# Designing a minibinder against a helical face of cytochrome c

A surface rich in glycine and alanine gives a binder few side chains to grip. That is the problem at this site on cytochrome c from Ketogulonicigenium vulgare, where a helix presents small residues around one isoleucine, bordered by polar and charged groups.

Target sequence: MFHGFLNAAGSKVAALSLVIFAAPLAAQDLQPLPFTKAQSIGGGANYQNLCAACHGAQLEGFAAPPLSGDTFGWLDRPASEYHAYLQATMPANAIGTLTDAQVSTIMAFMAEQNGMTPGDTPIPLTAAELEPFKFGQ

Starting binder, 65 residues: DRLSGVSPADKRHYVEQVEPMSPETKRNFVKNLERYAKRDPEIAEVLAVVEEVGLDGFVELLKAQ

Predicted starting complex, target first:
Amino acid sequence: MFHGFLNAAGSKVAALSLVIFAAPLAAQDLQPLPFTKAQSIGGGANYQNLCAACHGAQLEGFAAPPLSGDTFGWLDRPASEYHAYLQATMPANAIGTLTDAQVSTIMAFMAEQNGMTPGDTPIPLTAAELEPFKFGQ
Amino acid sequence: DRLSGVSPADKRHYVEQVEPMSPETKRNFVKNLERYAKRDPEIAEVLAVVEEVGLDGFVELLKAQ
């Protein structure tokens, strides 16, 4: 029976394996970063006051690296990791002084300056609440 | 109402963010409003109100709603 050998061709486990391997590994776990216009505007004010002296008023870098463009590698990474990183290490001359709200709204500003679009859903204020999101969109 | 275009959530965010700001950070907030207003009619209306009553006055207007 030719159709029984298609069972062997259908048990061409390579084709079955192809299906099994392709679907699960392509899934994206993290959701686009939400933020509002008001959060980005407020974050920008805090950025200028707290960050711009080292990173540039236009995120272009100066004493510290750029925070925009192709060399800024955080936009496809977990938002919670960047929030924790900022809060633990920045500003370098005053570590431990940024509130959760300052960190999250500064992240909203940085995201918008990197070309992302505000919406109606606010950025969550804590690193734990940011776990479902990537820093980018 | 001149601020009817601003969502209730954003009215709350403006108040919560601006109230604790230093005078210097408030000046930077207004500069950011000016930058956004060039491309966003909603923010242009916010800026117009801020220019008329000041940033602190704007916050008080939002709190009265």

All structures and binding effects here are computed by structure prediction, and none is measured.

The binder's second helix lies across target Ile41 to Asn49, its first helix meets target Thr36 to Gln39, and a loop and the third helix approach target Lys37. Each round changes the best design so far, called the reference. All swaps are in the binder.

## Round 1: p.Glu42Ser

This swap gives a predicted loss. Binder Glu42, in the third helix, forms a salt bridge with target Lys37. Serine, short and neutral, only grazes the lysine, so the missing charge pair probably explains the result.

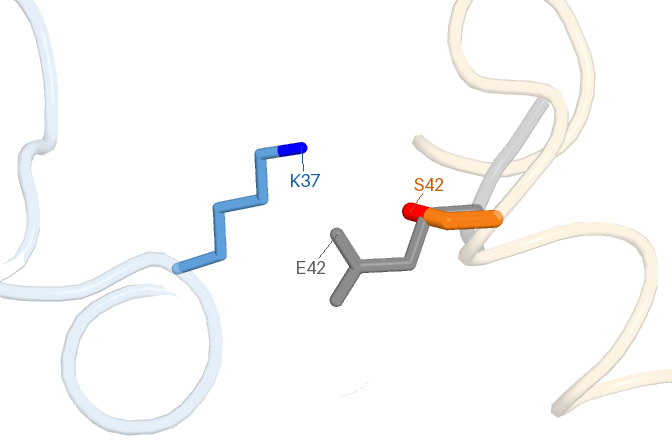
The p.Glu42Ser swap beside target Lys37, with the old side chain gray, the new one orange and target residues blue. Dashes in these pictures mark polar contacts in a single prediction; the text goes by what most predictions agree on, which may be fewer bonds.

## Round 2: p.Gln17Leu/p.Asp40Arg

Predicted affinity falls sharply, and the binder cannot be placed reliably. In the reference, binder Gln17 hydrogen-bonds to the backbone of target Ala38, and the binder's loop residue Asp40 pairs with target Lys37. Leucine's side chain cannot hydrogen-bond, and arginine may repel the lysine. Either could be responsible.

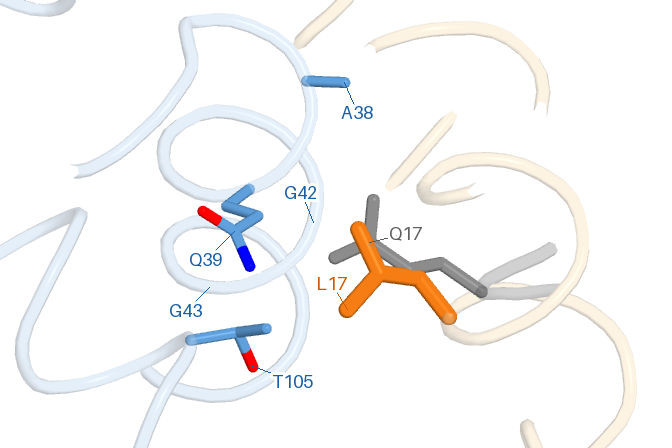
The p.Gln17Leu swap with target Ala38, Gln39, Gly42, Gly43 and Thr105.

## Round 3: p.Arg35Tyr

The variant scores far below the reference, with no dependable binding geometry. Binder Arg35, in the second helix, merely brushes target Gln48 and Gln113. Such faint contacts do not explain the loss, though a rigid ring may fit this edge poorly.

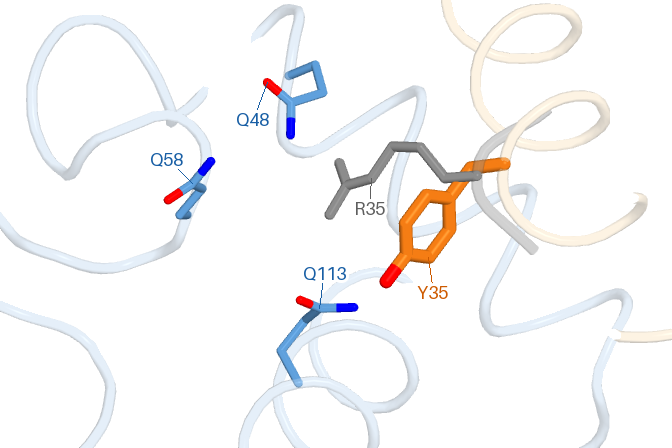
The p.Arg35Tyr swap with target Gln48, Gln58 and Gln113.

## Round 4: p.Thr25Glu/p.Asn32Arg

These swaps are predicted to destabilize the complex greatly, leaving its arrangement uncertain. Binder Thr25 touches target Ala45 and hydrogen-bonds to Asn49, while binder Asn32 lies against target Gly44 and bonds to the Ile41 backbone. Both sit close to the target helix, where long, charged replacements may lack room.

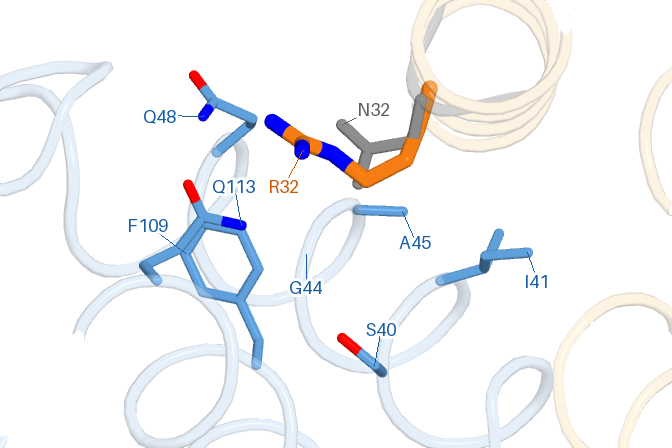
The p.Asn32Arg swap with target residues including Ile41, Gly44, Ala45 and Gln48.

## Round 5: p.Phe29Pro

The predicted loss is large, and no trustworthy placement emerges. Binder Phe29 covers target Ile41, Gly42 and Ala45 at the center of the site. Proline removes that broad hydrophobic cover and may also distort the second helix.

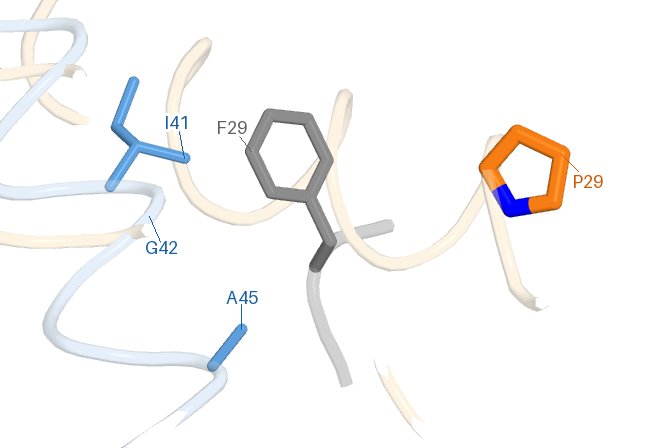
The p.Phe29Pro swap, overlaid on the reference pose, with target Ile41, Gly42 and Ala45.

## Round 6: p.Glu24Asp/p.Ile43Trp

This pair is computed to be highly unfavorable, with the docking unresolved. Binder Glu24 only skims target Asn49, whereas binder Ile43 nestles against target Lys37 and Ile41. Crowding by tryptophan is plausible, but neither swap is tested alone.

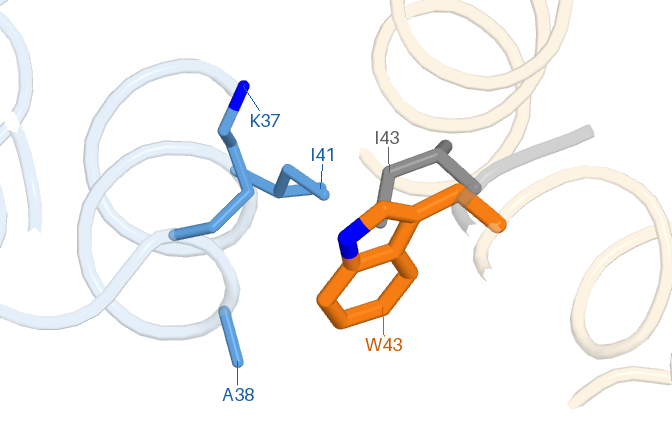
The p.Ile43Trp swap with target Lys37, Ala38 and Ile41.

## Round 7: p.Gln17Asn/p.Phe29Ala

Predicted affinity drops steeply, and the binder's position becomes doubtful. Asparagine may be too short to keep binder Gln17's bond to the target Ala38 backbone. Alanine at binder position 29 would leave much of target Ile41, Gly42 and Ala45 uncovered.

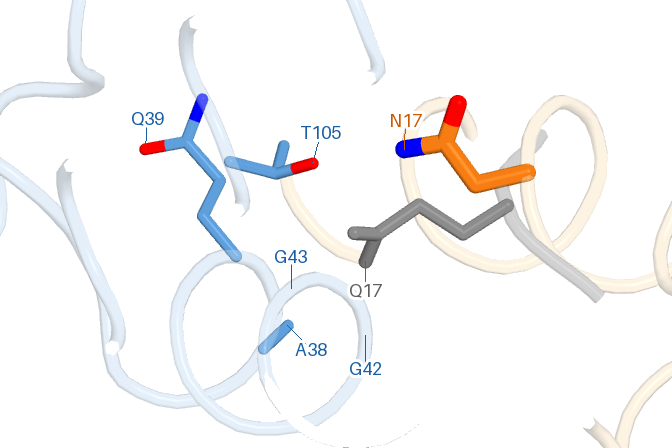
The p.Gln17Asn swap, overlaid on the reference pose, with target Ala38, Gln39, Gly42, Gly43 and Thr105.

## Round 8: p.Met21Arg

The result is a large predicted loss, without a credible bound arrangement. Binder Met21, in the loop between the first two helices, lightly touches target Gly42, Ala45 and Asn46. These contacts explain little, but arginine may bring a charge to a spot with no acidic partner.

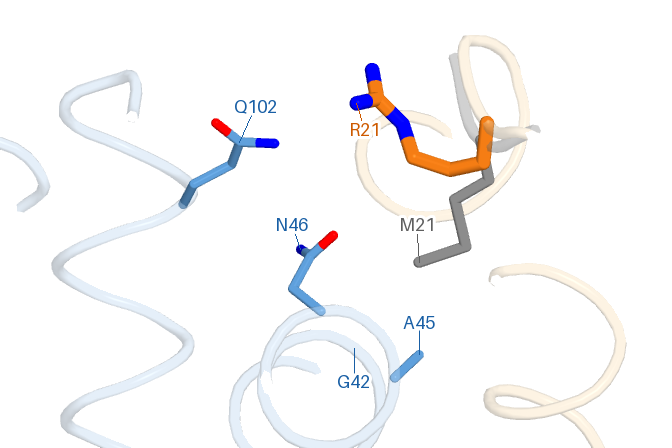
The p.Met21Arg swap with target Gly42, Ala45, Asn46 and Gln102.

## Round 9: p.Asp10Ser/p.Phe29Leu

This design scores far below the reference and cannot be docked with confidence. Binder Asp10, in the first helix, hydrogen-bonds to target Thr36 and touches Ala38, which serine may not reach. Leucine keeps binder position 29 hydrophobic but lacks the flat ring that covers target Gly42. The two effects cannot be separated.

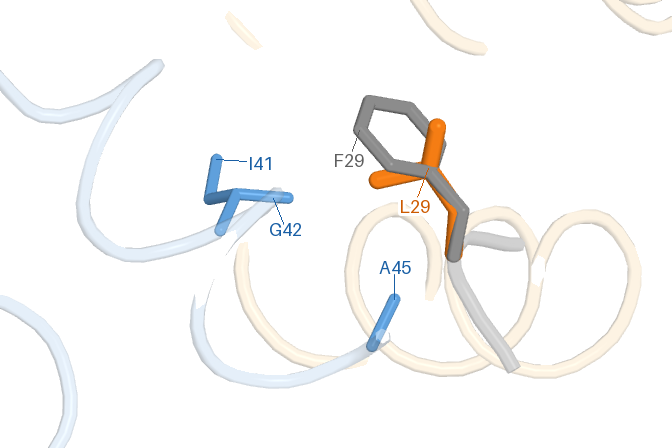
The p.Phe29Leu swap with target Ile41, Gly42 and Ala45.

## Round 10: p.Asn28Met/p.Phe29Ser

The pair is predicted to destabilize the complex severely, again leaving the geometry unsettled. Binder Asn28 rests against target Ala45 and Gln48, and methionine's effect there is unknown. Serine replaces the neighboring ring with a small polar group. Every variant lacking binder Phe29 fares badly, suggesting that its size and shape matter.

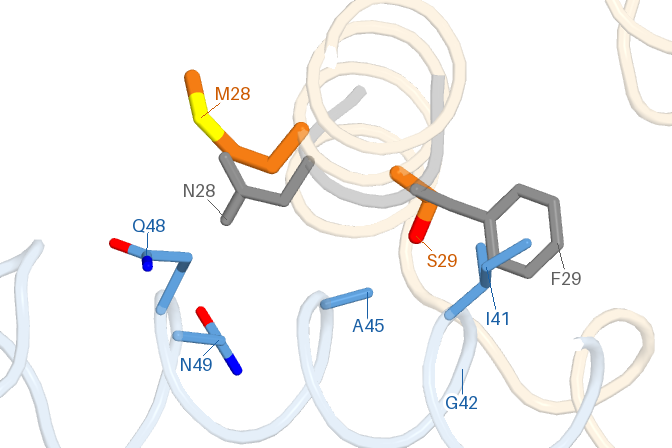
The p.Asn28Met/p.Phe29Ser swaps, overlaid on the reference pose, with target Ile41, Gly42, Ala45, Gln48 and Asn49.

## Round 11: p.Arg35Asn

This swap brings a predicted gain and enters the reference. Binder Asn35 gives up arginine's faint contacts with target Gln48 and Gln113 and makes no lasting ones of its own.

Elsewhere, binder Arg39 gains a salt bridge to target Glu112, and binder Gln17 reaches target Gly42. Binder Tyr36 gains contact with target Lys37 but loses a hydrogen bond to Ser40. A compact residue may let its neighbors settle, which would also fit tyrosine's poor showing here.

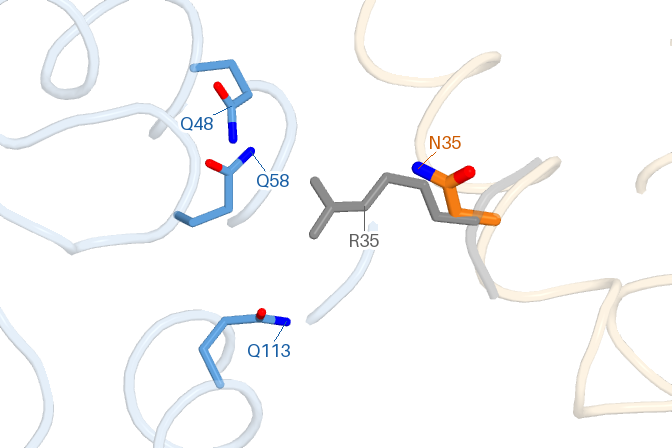
The p.Arg35Asn swap with target Gln48, Gln58 and Gln113.

## Round 12: p.Thr25Glu/p.Asp40Asn

Predicted affinity falls far, and the binding mode is indeterminate. Binder Thr25 fits against target Ala45 and Asn49, hydrogen-bonding to the latter, and glutamate may be too long for that space. Asparagine removes the charge that pairs binder Asp40 with target Lys37. Like round 4, this does not isolate Glu25.

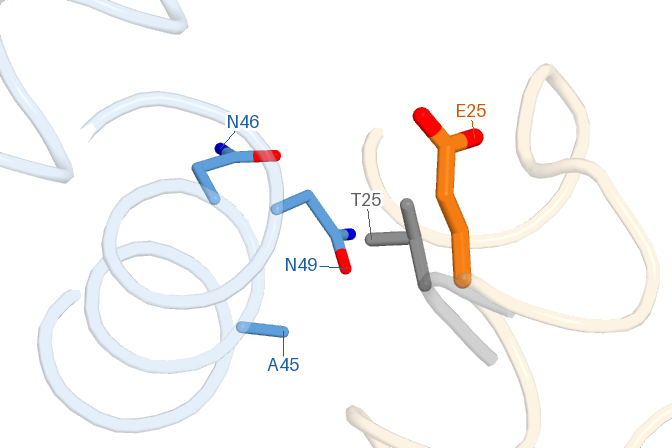
The p.Thr25Glu swap with target Ala45, Asn46 and Asn49.

## Round 13: p.Asn28Tyr/p.Asn32Leu

The pair scores above the reference, and both swaps carry forward. Binder Tyr28 keeps asparagine's contacts with target Ala45 and Gln48 and extends to Asn49. Binder Leu32 trades a hydrogen bond to the target Ile41 backbone for contact with Gly44 and Ala45. Broader nonpolar cover of these small residues probably helps, though neither swap can be credited alone.

Binder Asp10 also gains a bond to the target Ala38 backbone while losing some contact with Thr36. The recent links from binder Tyr36 to target Lys37 and binder Arg39 to target Glu112 disappear.

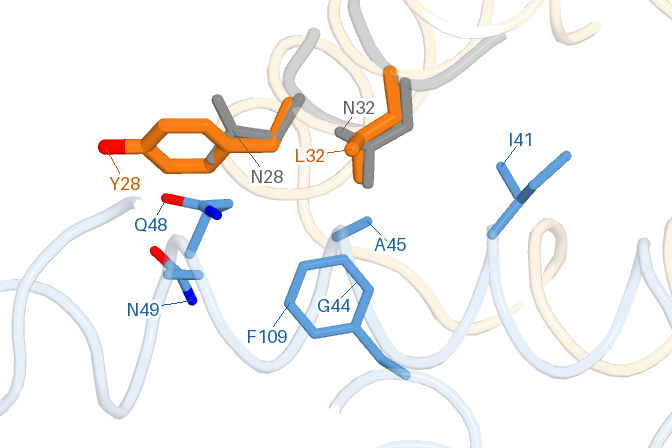
The p.Asn28Tyr/p.Asn32Leu swaps with target Ile41, Gly44, Ala45, Gln48, Asn49 and Phe109.

## Round 14: p.Asp40Asn/p.Glu42Asn

Together these are computed to be strongly unfavorable. Both salt bridges to target Lys37 vanish: binder Asn40 only grazes it, and Asn42 makes no stable target contact. Binder Asp10 also loses its bond to the target Ala38 backbone. Neutral amides appear to be poor substitutes for carboxylates here.

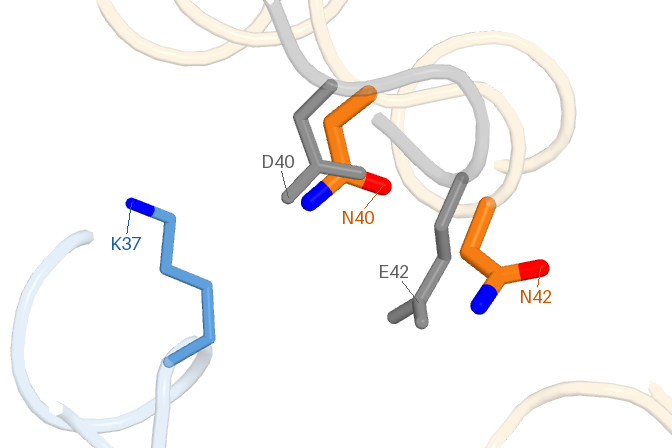
The p.Asp40Asn/p.Glu42Asn swaps beside target Lys37.

## Round 15: p.Asp10Glu/p.Glu42Gln

The combination yields a predicted loss. Binder Glu10 keeps aspartate's bonds to target Thr36 and the Ala38 backbone and adds one to the Lys37 backbone. Binder His13 shifts from target Gln39 to Pro122, and binder Glu24 meets target Asn49. Binder Gln42, however, loses the salt bridge to target Lys37. As in round 1, the missing charge is the likely cost.

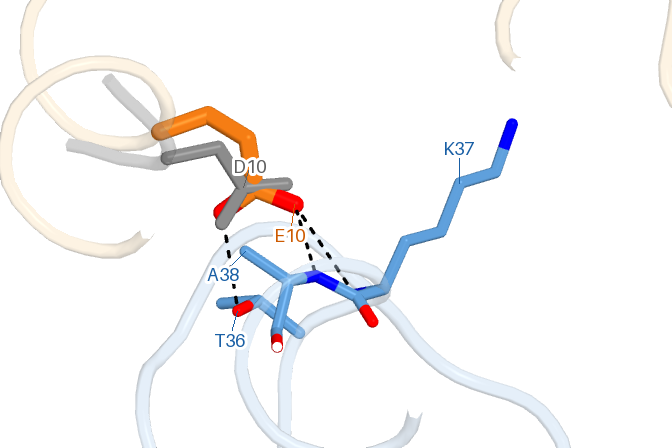
The p.Asp10Glu swap with target Thr36, Lys37 and Ala38.

## Round 16: p.Thr25Phe/p.Asp40Pro

This variant scores far below the reference, with no reliable placement. Binder Thr25 lies against target Ala45 and Asn46 and bonds to Asn49, whereas phenylalanine is bulky and has no hydroxyl. Proline removes binder Asp40's charge pairing with target Lys37 and constrains the loop. Both could contribute.

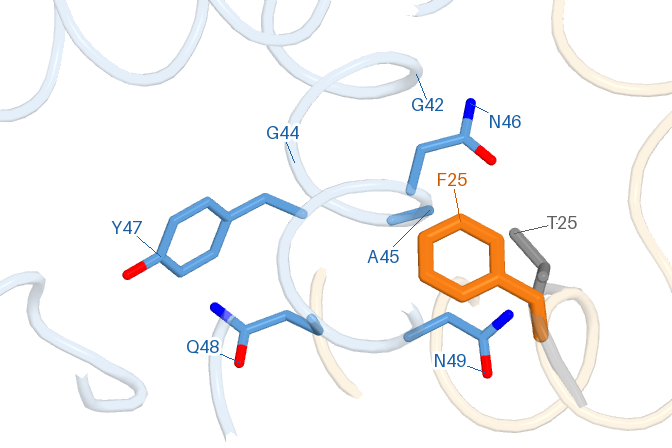
The p.Thr25Phe swap, overlaid on the reference pose, with target residues including Ala45, Asn46 and Asn49.

## Round 17: p.Asp1Ser/p.Asp10Glu

Predicted affinity rises, and both swaps are kept. Binder position 1 has no persistent target contact before or after. The longer Glu10 again adds a bond to the target Lys37 backbone, this time with binder Glu42 retained. That makes it the likelier contributor, although Ser1 cannot be excluded.

Binder His13 again moves from target Gln39 to Pro122. Binder Gln17 gains contact with target Gln39 but loses its Ala38 backbone bond, and binder Asp40 sits less closely against target Lys37 while keeping its salt bridge.

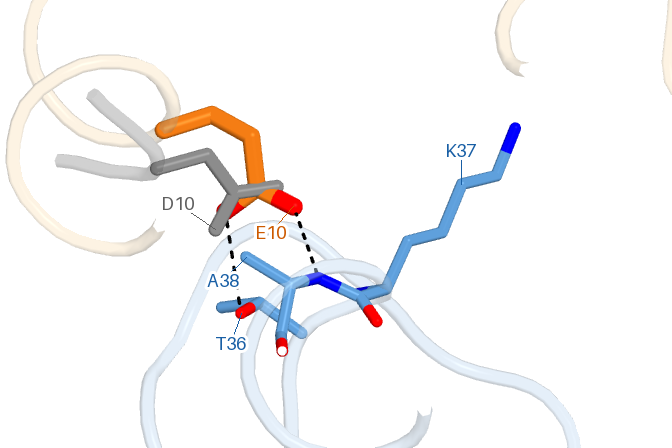
The p.Asp10Glu swap with target Thr36, Lys37 and Ala38.

## The resulting design

The best design carries p.Asp1Ser/p.Asp10Glu/p.Asn28Tyr/p.Asn32Leu/p.Arg35Asn. It scores far above the start, and its interface is predicted with confidence.

Final sequence: SRLSGVSPAEKRHYVEQVEPMSPETKRYFVKLLENYAKRDPEIAEVLAVVEEVGLDGFVELLKAQ

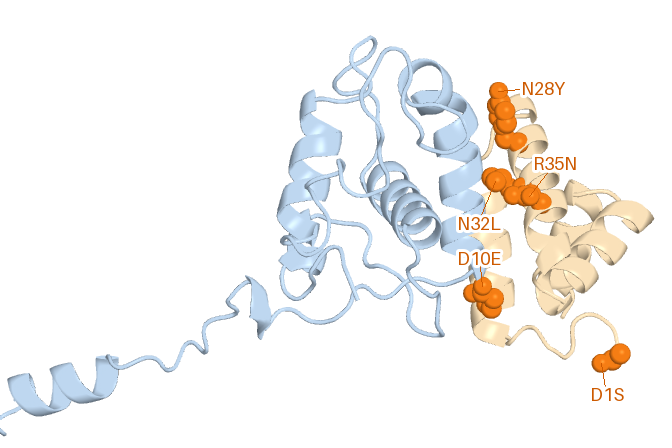
The whole final complex, with the target pale blue, the binder pale orange and side chains that differ from the start as orange spheres.

## What this target wants

The predictions favor broad, uncharged cover over target Ile41, Gly42, Gly44 and Ala45. Binder Phe29 supplies the center, with Tyr28 and Leu32 favored as a pair beside it. Binder Leu33, Tyr36 and Ile43 surround target Ile41, although the first two are never varied.

At the edges, the predictions favor acids at binder positions 40 and 42 for target Lys37, and probably glutamate at 10 for target Thr36 and the adjacent backbone. Small, hydrogen-bonding threonine suits binder position 25 beside target Asn49, and compact asparagine suits position 35.

The predictions argue against neutralizing the acids facing target Lys37, replacing binder Phe29 with smaller residues, or introducing Arg21 or Tyr35. Large or charged replacements at binder positions 25 and 43, Arg32, and substitutes for Gln17 also look risky, but that evidence comes only from paired swaps.